The surface this minibinder covers on its target, a ubiquitin-like domain-containing protein from jawed vertebrates, is a largely hydrophobic patch of β-sheet bordered by loops rich in polar and charged residues. All structures and outcomes here come from computation, not from measurement.

Target sequence: MGKIYQVIVLGMKGEKLSIDVAQSEKEFNETTVLILKRKVLERIPGAELGNEPEELRLLFANKQLEDEKILSHYEIRDKSSIMLVVRLPGGTGAQ

Starting binder: SRRRKMERFFERSLGAQGLSDEVERLARRFFEKNKQDYLNLINDLMEGDSVEELRLLTRGIAMLIAAAVEQEEERAAQ

Co-folded model of the target and the binder:
């Protein structure tokens, strides 16, 4: 009886995407944010996201998620909604 | 001010989602409790004073909060 634990990733323009994270609650809770970011890049074409998971910004509740933390640190549960924000530099800030 | 615009955009976004009164009340309460955190986060993410960027970020936050509150209400009802 295998259940797939997921998060729902919301884009800034209202996009929704379900990301499969783990097949057990223990594995889900112990998944790092960095691993989650990698899974997001696997599902979303990289043209506007770049190729580096560390550059993705994920929000849950009122916090930006830190790469080294596990999902349970933020009380993220199966099918929790997480917002993806891509910071686009204005021509690298150099002008 | 940016805070006032954020508040207006948030309220408009919640009203457009067809939420039950309880879910909307909880979402508004959560937003009010964390408003300064959201303003700081938005300021960190925005480039300049674009009203359109503010509108998009605030709308996304409203959707995020509403989805989380709805999920918790569904779990509590089970």
């Amino acid at each position: 009886m295998g259940k797939i634990y997921q998060v729902i990733v919301l884009g800034m323009k209202g996009e929704k995407l379900s990301i499969d994270v783990a097949q057990s609650e223990k594995e889900f809770n112990e998944t790092t944010v960095l691993i989650l970011k990698r899974k997001v890049l696997e599902r979303i074409p990289g043209a506007e996201l770049g190729n580096e998971p560390e550059e993705l910004r994920l929000l849950f509740a009122n916090k930006q998620l830190e790469d080294e933390k596990i999902l349970s640190h933020y009380e993220i549960r199966d099918k929790s909604s997480i917002m993806l924000v891509v910071r686009l530099p204005g021509g690298t800030g150099a002008q | 001010s940016r805070r006032r615009k954020m508040e207006r955009f948030f309220e408009r976004s919640l009203g457009a989602q067809g939420l039950s009164d309880e879910v909307e009340r909880l979402a508004r309460r959560f937003f009010e409790k964390n408003k300064q955190d959201y303003l700081n986060l938005i300021n960190d993410l925005m480039e300049g004073d674009s009203v359109e960027e503010l509108r998009l970020l605030t709308r996304g936050i409203a959707m995020l909060i509403a989805a989380a509150v709805e999920q918790e209400e569904e779990r509590a009802a089970q």

The binder's second helix lies along target Leu59 to Gln64 and reaches Arg57 and Val85. Its third helix crosses the sheet from target Met12, past Met83, to Arg77. Each step edits the parent sequence, meaning the best binder so far, and is judged against it.

The first step changes aspartate 44 to leucine and alanine 67 to glycine. The backbone of binder Asp44 hydrogen-bonds to target Arg87, while Ala67 grazes target Ser81. The variant is predicted to engage the target less strongly than the parent sequence does. Leu44 only brushes target Gln64, and Gly67 has no lasting contact. The lost hydrogen bond or glycine's tendency to loosen a helix could be responsible.

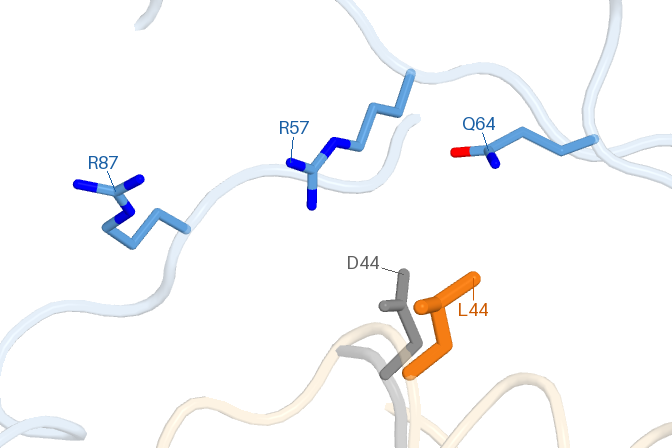
Aspartate 44 to leucine, with the old side chain in gray, the new one in orange and target Arg57, Gln64 and Arg87 in blue. Here and below, any dashes link polar atoms that lie close in one sampled model; a bond that most other predictions lack is treated as absent in the text.

Next come aspartate 37 to alanine and methionine 63 to arginine. Binder Asp37 hydrogen-bonds to target Asn62, and Met63 rests on target Gly14. Predicted binding is sharply up, and both edits enter the parent sequence. Ala37 keeps a light touch on target Asn62, and Arg63 still covers target Gly14. Binder Gln71 gains a hydrogen bond to target Ser80, while binder Arg59 loses one to target Lys13. Arginine may suit the exposed backbone around target Gly14, but neither edit can be credited alone.

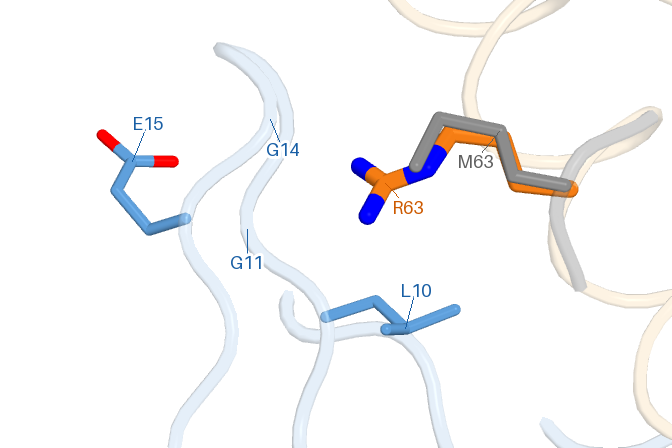
Methionine 63 to arginine, beside target Leu10, Gly11, Gly14 and Glu15.

Glutamate 52 to arginine alters a third-helix residue lying against Gly93 in the target's tail. With this edit in place, computed affinity is essentially unchanged, and the parent sequence stands. Arg52 approaches the like charge of target Lys13, a repulsion that water may soften at the interface's edge.

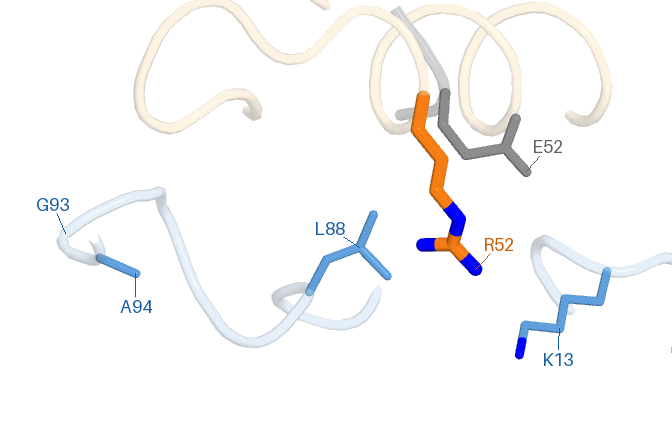
Glutamate 52 to arginine, with target Lys13, Leu88 and Gly93.

The following step pairs aspartate 44 to glutamate with serine 50 to histidine. Binder Asp44 now lightly touches target Arg57 and Arg87, and Ser50, in a binder loop, has no regular partner. The pair appears highly detrimental to predicted binding. The binder cannot be placed reliably, so no new contacts can be read. Glutamate preserves the charge, which leaves its extra length or the loop edit as possible causes.

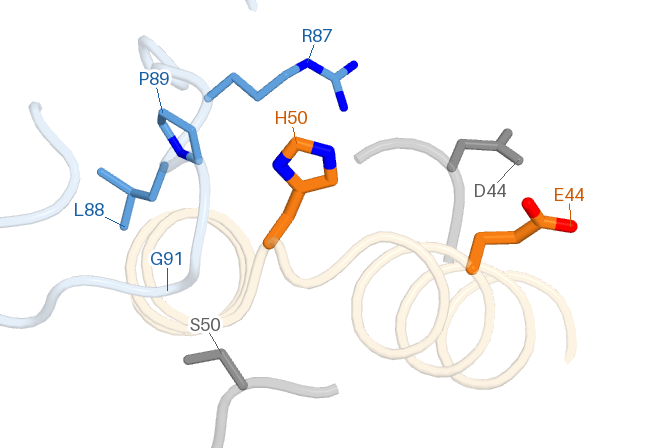
Aspartate 44 to glutamate and serine 50 to histidine, laid onto the parent's pose near target Arg87, Leu88 and Pro89.

Leucine 45 to phenylalanine changes a second-helix residue nestled among target Arg57, Leu59 and Val85. There is reason to expect that this makes binding much weaker. No dependable bound arrangement emerges, perhaps because a rigid ring cannot fit where the smaller leucine does.

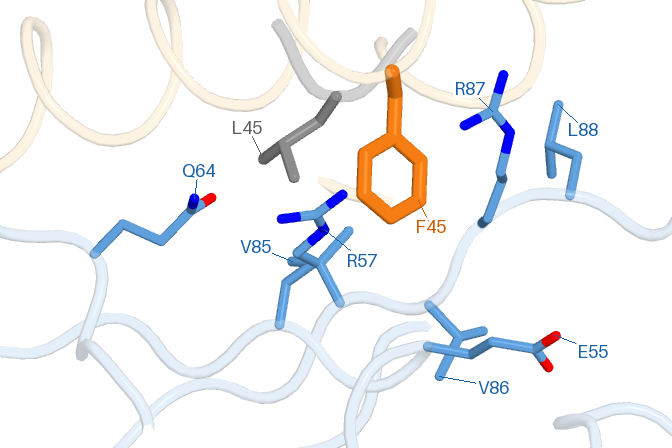
Leucine 45 to phenylalanine, among target Arg57, Gln64, Val85 and Arg87.

Glutamate 52 to leucine returns to the binder position beside target Gly93. Relative to the parent sequence, modelled binding persists about unchanged, and glutamate stays. Leu52 finds no steady partner. With acidic, basic and hydrophobic residues faring alike, this position probably contributes little.

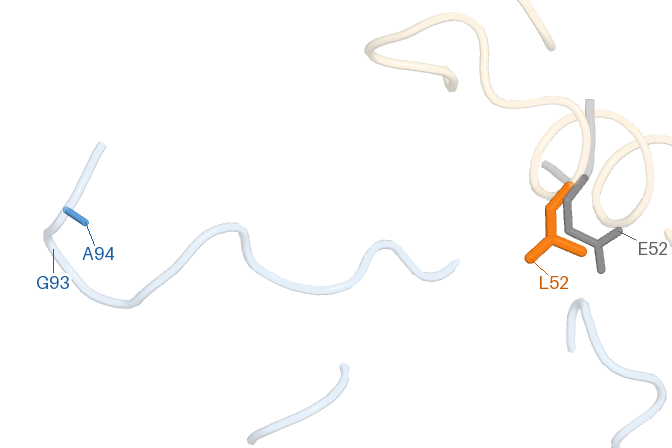
Glutamate 52 to leucine, near target Gly93 and Ala94.

Leucine 45 to arginine replaces the binder's contact with target Arg57, Leu59 and Val85. The variant is predicted to hold the target far less strongly than the parent sequence does. Its placement is uncertain, but a positive charge between hydrophobic side chains and a target arginine is likely costly. Together with the phenylalanine result, this suggests a site selective for both size and nonpolar character.

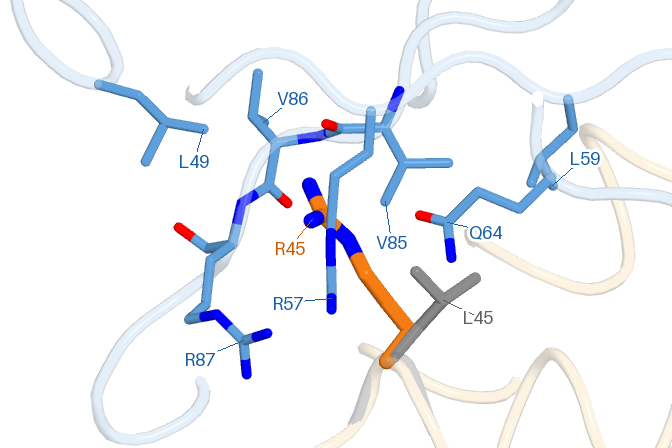
Leucine 45 to arginine, laid onto the parent's pose among target Arg57, Leu59 and Val85.

Aspartate 44 to histidine removes the binder carboxylate that skirts target Arg57 and Arg87. Computed binding is steeply down, and the model settles on no trustworthy complex. A short acidic side chain may suit this basic rim better than its light contacts imply. That reading fits the leucine and glutamate variants too, although each carries a second edit.

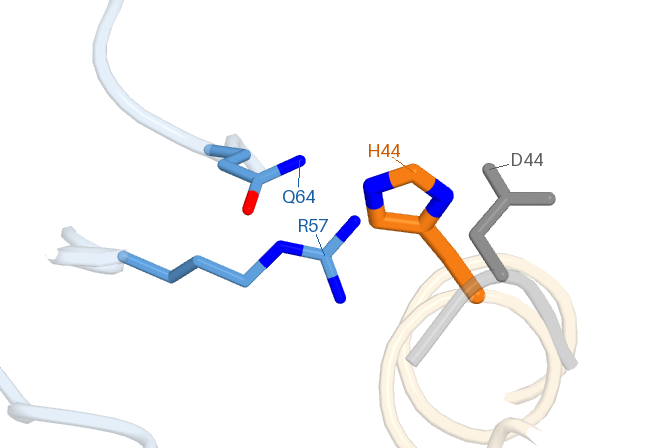
Aspartate 44 to histidine, laid onto the parent's pose beside target Arg57 and Gln64.

Glycine 60 to tryptophan adds a side chain where the third helix just reaches target Met83. Once tryptophan is in the sequence, expected affinity is much lower. The binder has no well-defined position, plausibly because the double ring is too large for the space between helix and sheet.

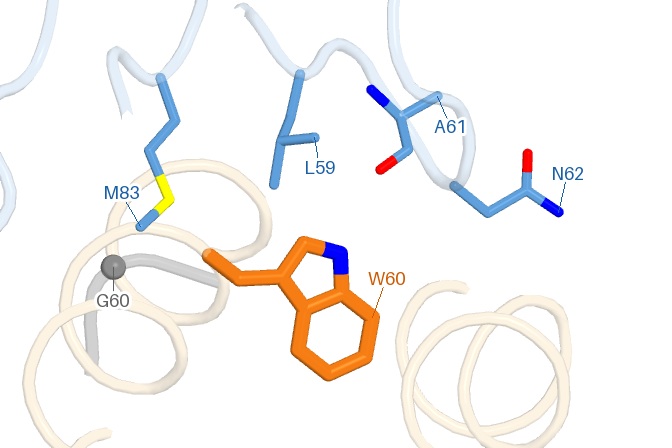
Glycine 60 to tryptophan, laid onto the parent's pose with target Leu59, Ala61, Asn62 and Met83.

Another step combines tyrosine 38 to glycine with glutamine 71 to tyrosine. Binder Tyr38 lies over target Ala61 and Asn62, hydrogen-bonding to the former's backbone, while Gln71 bonds to target Ser80 and the backbone of target Asp78. The combination appears severely detrimental to modelled binding, and no credible geometry results. Polar anchors on both helices are probably disturbed, though their shares cannot be separated.

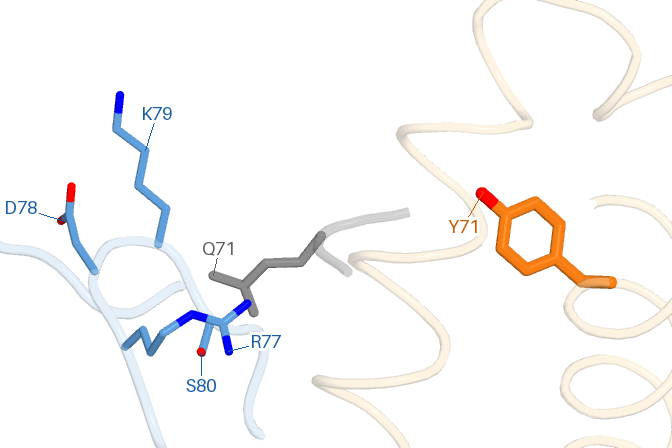
Glutamine 71 to tyrosine, laid onto the parent's pose along target Arg77 to Ser80.

Tyrosine 38 to histidine comes with arginine 75 to tryptophan. Binder Tyr38 bonds to the backbone of target Ala61, and Arg75 sits near the like charge of target Arg77. Much weaker binding is to be expected from this pair. Trp75 leans on target Arg77, but His38 retains only the contact with target Asn62. Histidine may be too short to reach the backbone as tyrosine's hydroxyl does, although harm from the tryptophan cannot be excluded.

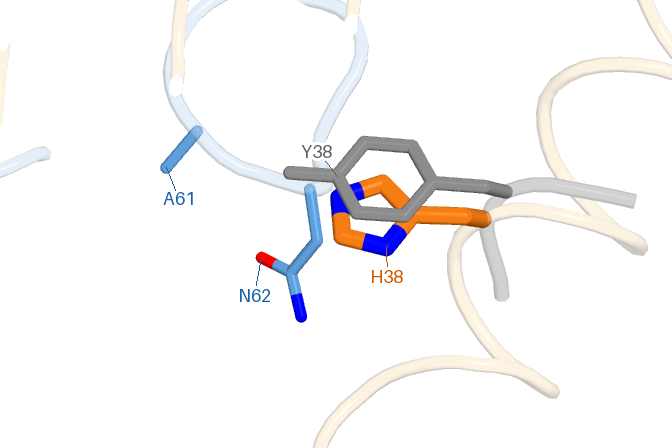
Tyrosine 38 to histidine, with target Ala61 and Asn62.

Glycine 60 to alanine and leucine 64 to isoleucine both face the sheet. Binder Gly60 grazes target Met83, and Leu64 sits against target Leu59, Phe60 and Ser81 to Met83. Predicted binding deteriorates greatly. Ala60 meets target Met83, while Ile64 gains target Leu10 but loses Leu59 and Phe60. Isoleucine branches close to the backbone and may fit this site and the helix poorly, but its effect is not isolated.

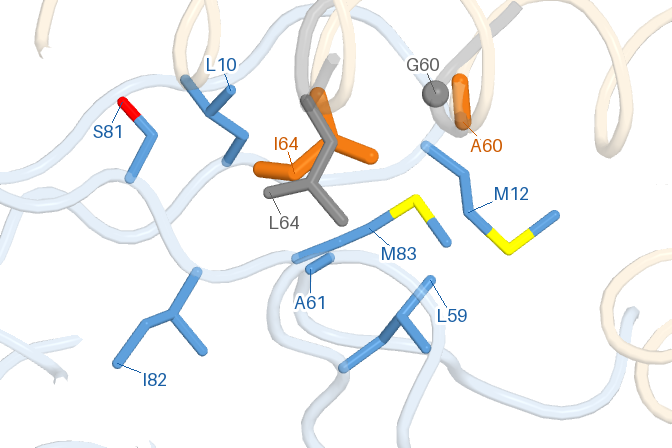
Leucine 64 to isoleucine and glycine 60 to alanine, over target Leu10, Leu59 and Ser81 to Met83.

Alanine 68 to asparagine changes a third-helix residue with no consistent target contact. The variant is predicted to engage the target more strongly, and it becomes the parent sequence. Asn68 lies against target Ser81 and hydrogen-bonds to its backbone, the likely source of the gain, since an amide pairs well with exposed peptide groups. Binder Phe30 also reaches target Ala61, binder Arg75 bonds to the backbone of target Asp78, and binder Gln71 trades target Ser80 for Lys79.

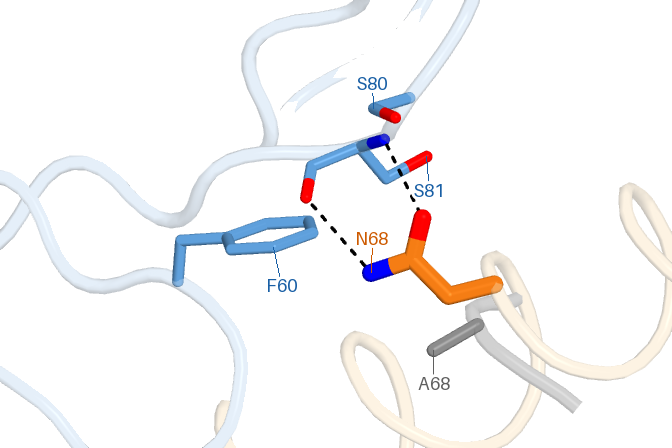
Alanine 68 to asparagine, beside target Phe60, Ser80 and Ser81.

Glycine 60 to leucine revisits the binder's glancing contact with target Met83. Computed binding is roughly flat, so glycine is retained. Leu60 touches target Met12 and Met83, but amid other shifts binder Phe30 leaves target Ala61 and binder Leu45 leaves target Val85. There seems to be room for a medium aliphatic side chain, with gains and losses cancelling.

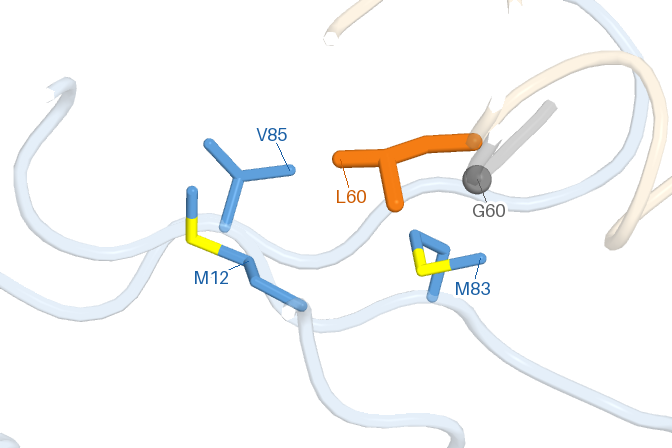
Glycine 60 to leucine, with target Met12, Met83 and Val85.

Leucine 41 to asparagine is paired with alanine 67 to serine. Binder Leu41 runs along target Asn62 to Gln64, and Ala67 brushes target Leu10 and Ser81. With both edits present, expected affinity is about the same, and neither is kept. Asn41 hydrogen-bonds to target Gln64 and the backbone of target Asn62, and Ser67 to target Ser81. These bonds may only repay the cost of taking polar groups out of water.

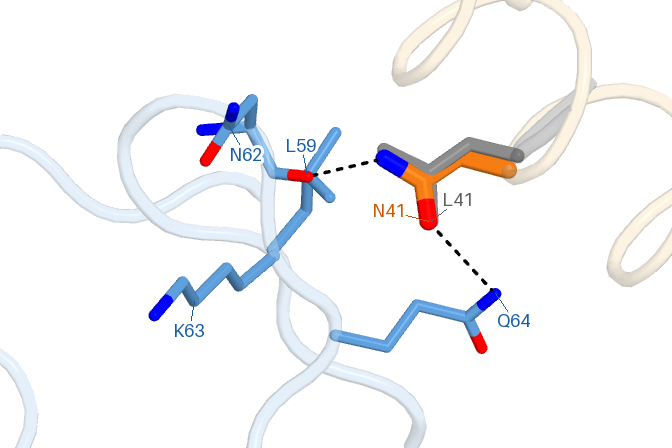
Leucine 41 to asparagine, beside target Leu59 and Asn62 to Gln64.

Glycine 60 to tyrosine accompanies arginine 63 to phenylalanine. Binder Gly60 skims target Met83, while Arg63 covers target Gly14 and, in this parent, hydrogen-bonds to the backbone of target Met12. The pair appears strongly detrimental to predicted binding. Tyr60 bonds to the target backbone at Gly11 and Met12, and Phe63 turns to target Leu10 and Lys16. Binder Leu45 loses target Leu59 and binder Leu57 loses target Val85, so the rings may disrupt neighbouring packing as well as costing arginine's bond.

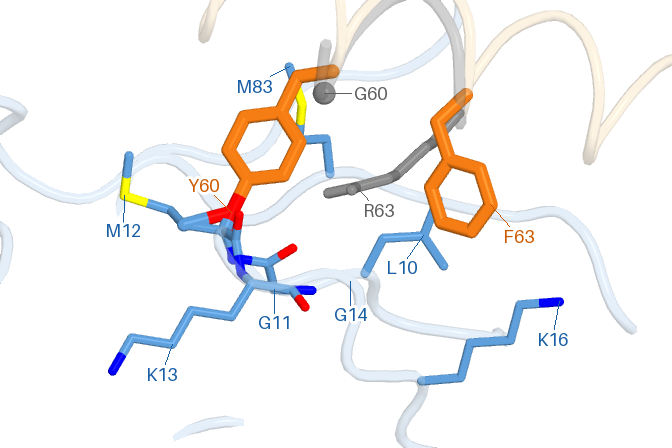
Glycine 60 to tyrosine and arginine 63 to phenylalanine, with target Leu10 to Gly14, Lys16 and Met83.

Leucine 56 to lysine alters a third-helix residue at the fringe of target Met12. Binding is expected to be neither appreciably stronger nor weaker, and the parent sequence stands. Lys56 keeps the same faint contact, though binder Glu53 parts from target Leu88. The position is probably exposed enough to accept a charge.

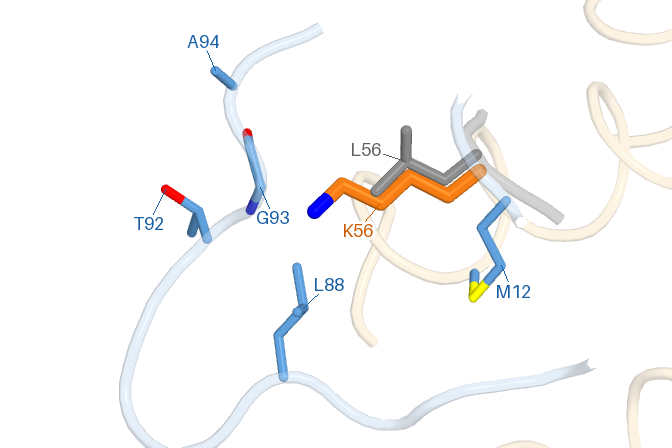
Leucine 56 to lysine, near target Met12, Leu88 and Thr92.

Arginine 63 to tyrosine replaces the binder side chain that meets target Gly14 and the backbone of target Met12. Relative to the parent sequence, modelled binding deteriorates. Tyr63 still covers the glycine but lacks the hydrogen bond, and a new salt bridge from binder Glu47 to target Arg57 evidently does not compensate. A long, flexible hydrogen-bond donor seems to suit this turn, consistent with the methionine and phenylalanine variants.

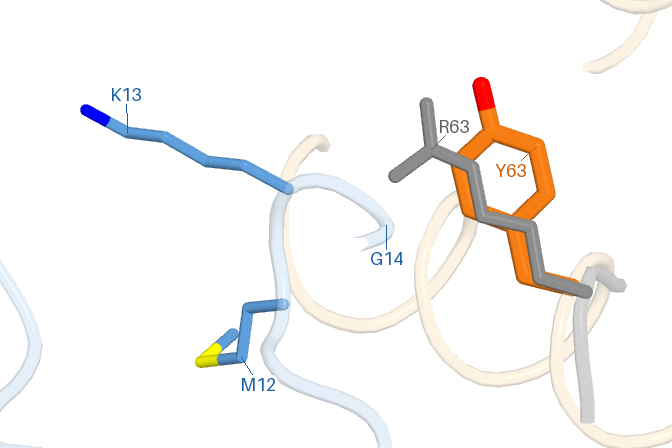
Arginine 63 to tyrosine, beside target Met12, Lys13 and Gly14.

The best design of the series carries aspartate 37 to alanine, methionine 63 to arginine and alanine 68 to asparagine. Its interface is modelled with confidence, and its predicted binding is far better than that of the start.

Final binder: SRRRKMERFFERSLGAQGLSDEVERLARRFFEKNKQAYLNLINDLMEGDSVEELRLLTRGIARLIAANVEQEEERAAQ

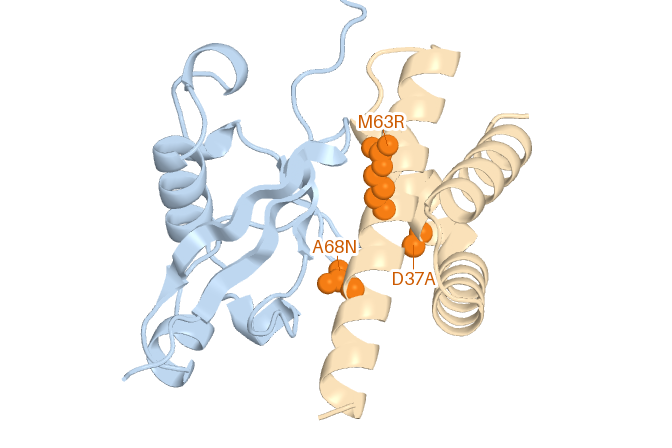
The whole final complex, with the target in pale blue, the binder in pale orange and side chains that differ from the start as orange spheres.

The predictions favor a binder that covers the sheet with aliphatic side chains: Leu45 against target Arg57, Leu59 and Val85, Leu57 against target Met12 and Val85, and Leu64 against target Leu59 and Ser81 to Met83. Around this core they favor side chains that hydrogen-bond to the target's backbone, with Tyr38 reaching target Ala61, Arg63 reaching target Met12 and Asn68 reaching target Ser81. A short acid is preferred at binder position 44, and alanine is accommodated at 37. Binder Asn34 bonds to target Asn62 and binder Glu72 pairs with target Arg77, though neither is tested by an edit.

Binder positions 52 and 56 look tolerant, and the added polar bonds from 41 and 67 together bring no computed gain. The predictions disfavor a ring or a positive charge at 45, aromatic residues at 63 and tryptophan at 60. On the less certain evidence of paired edits, they also disfavor tyrosine at 60 and replacing the binder's Tyr38 or Leu64.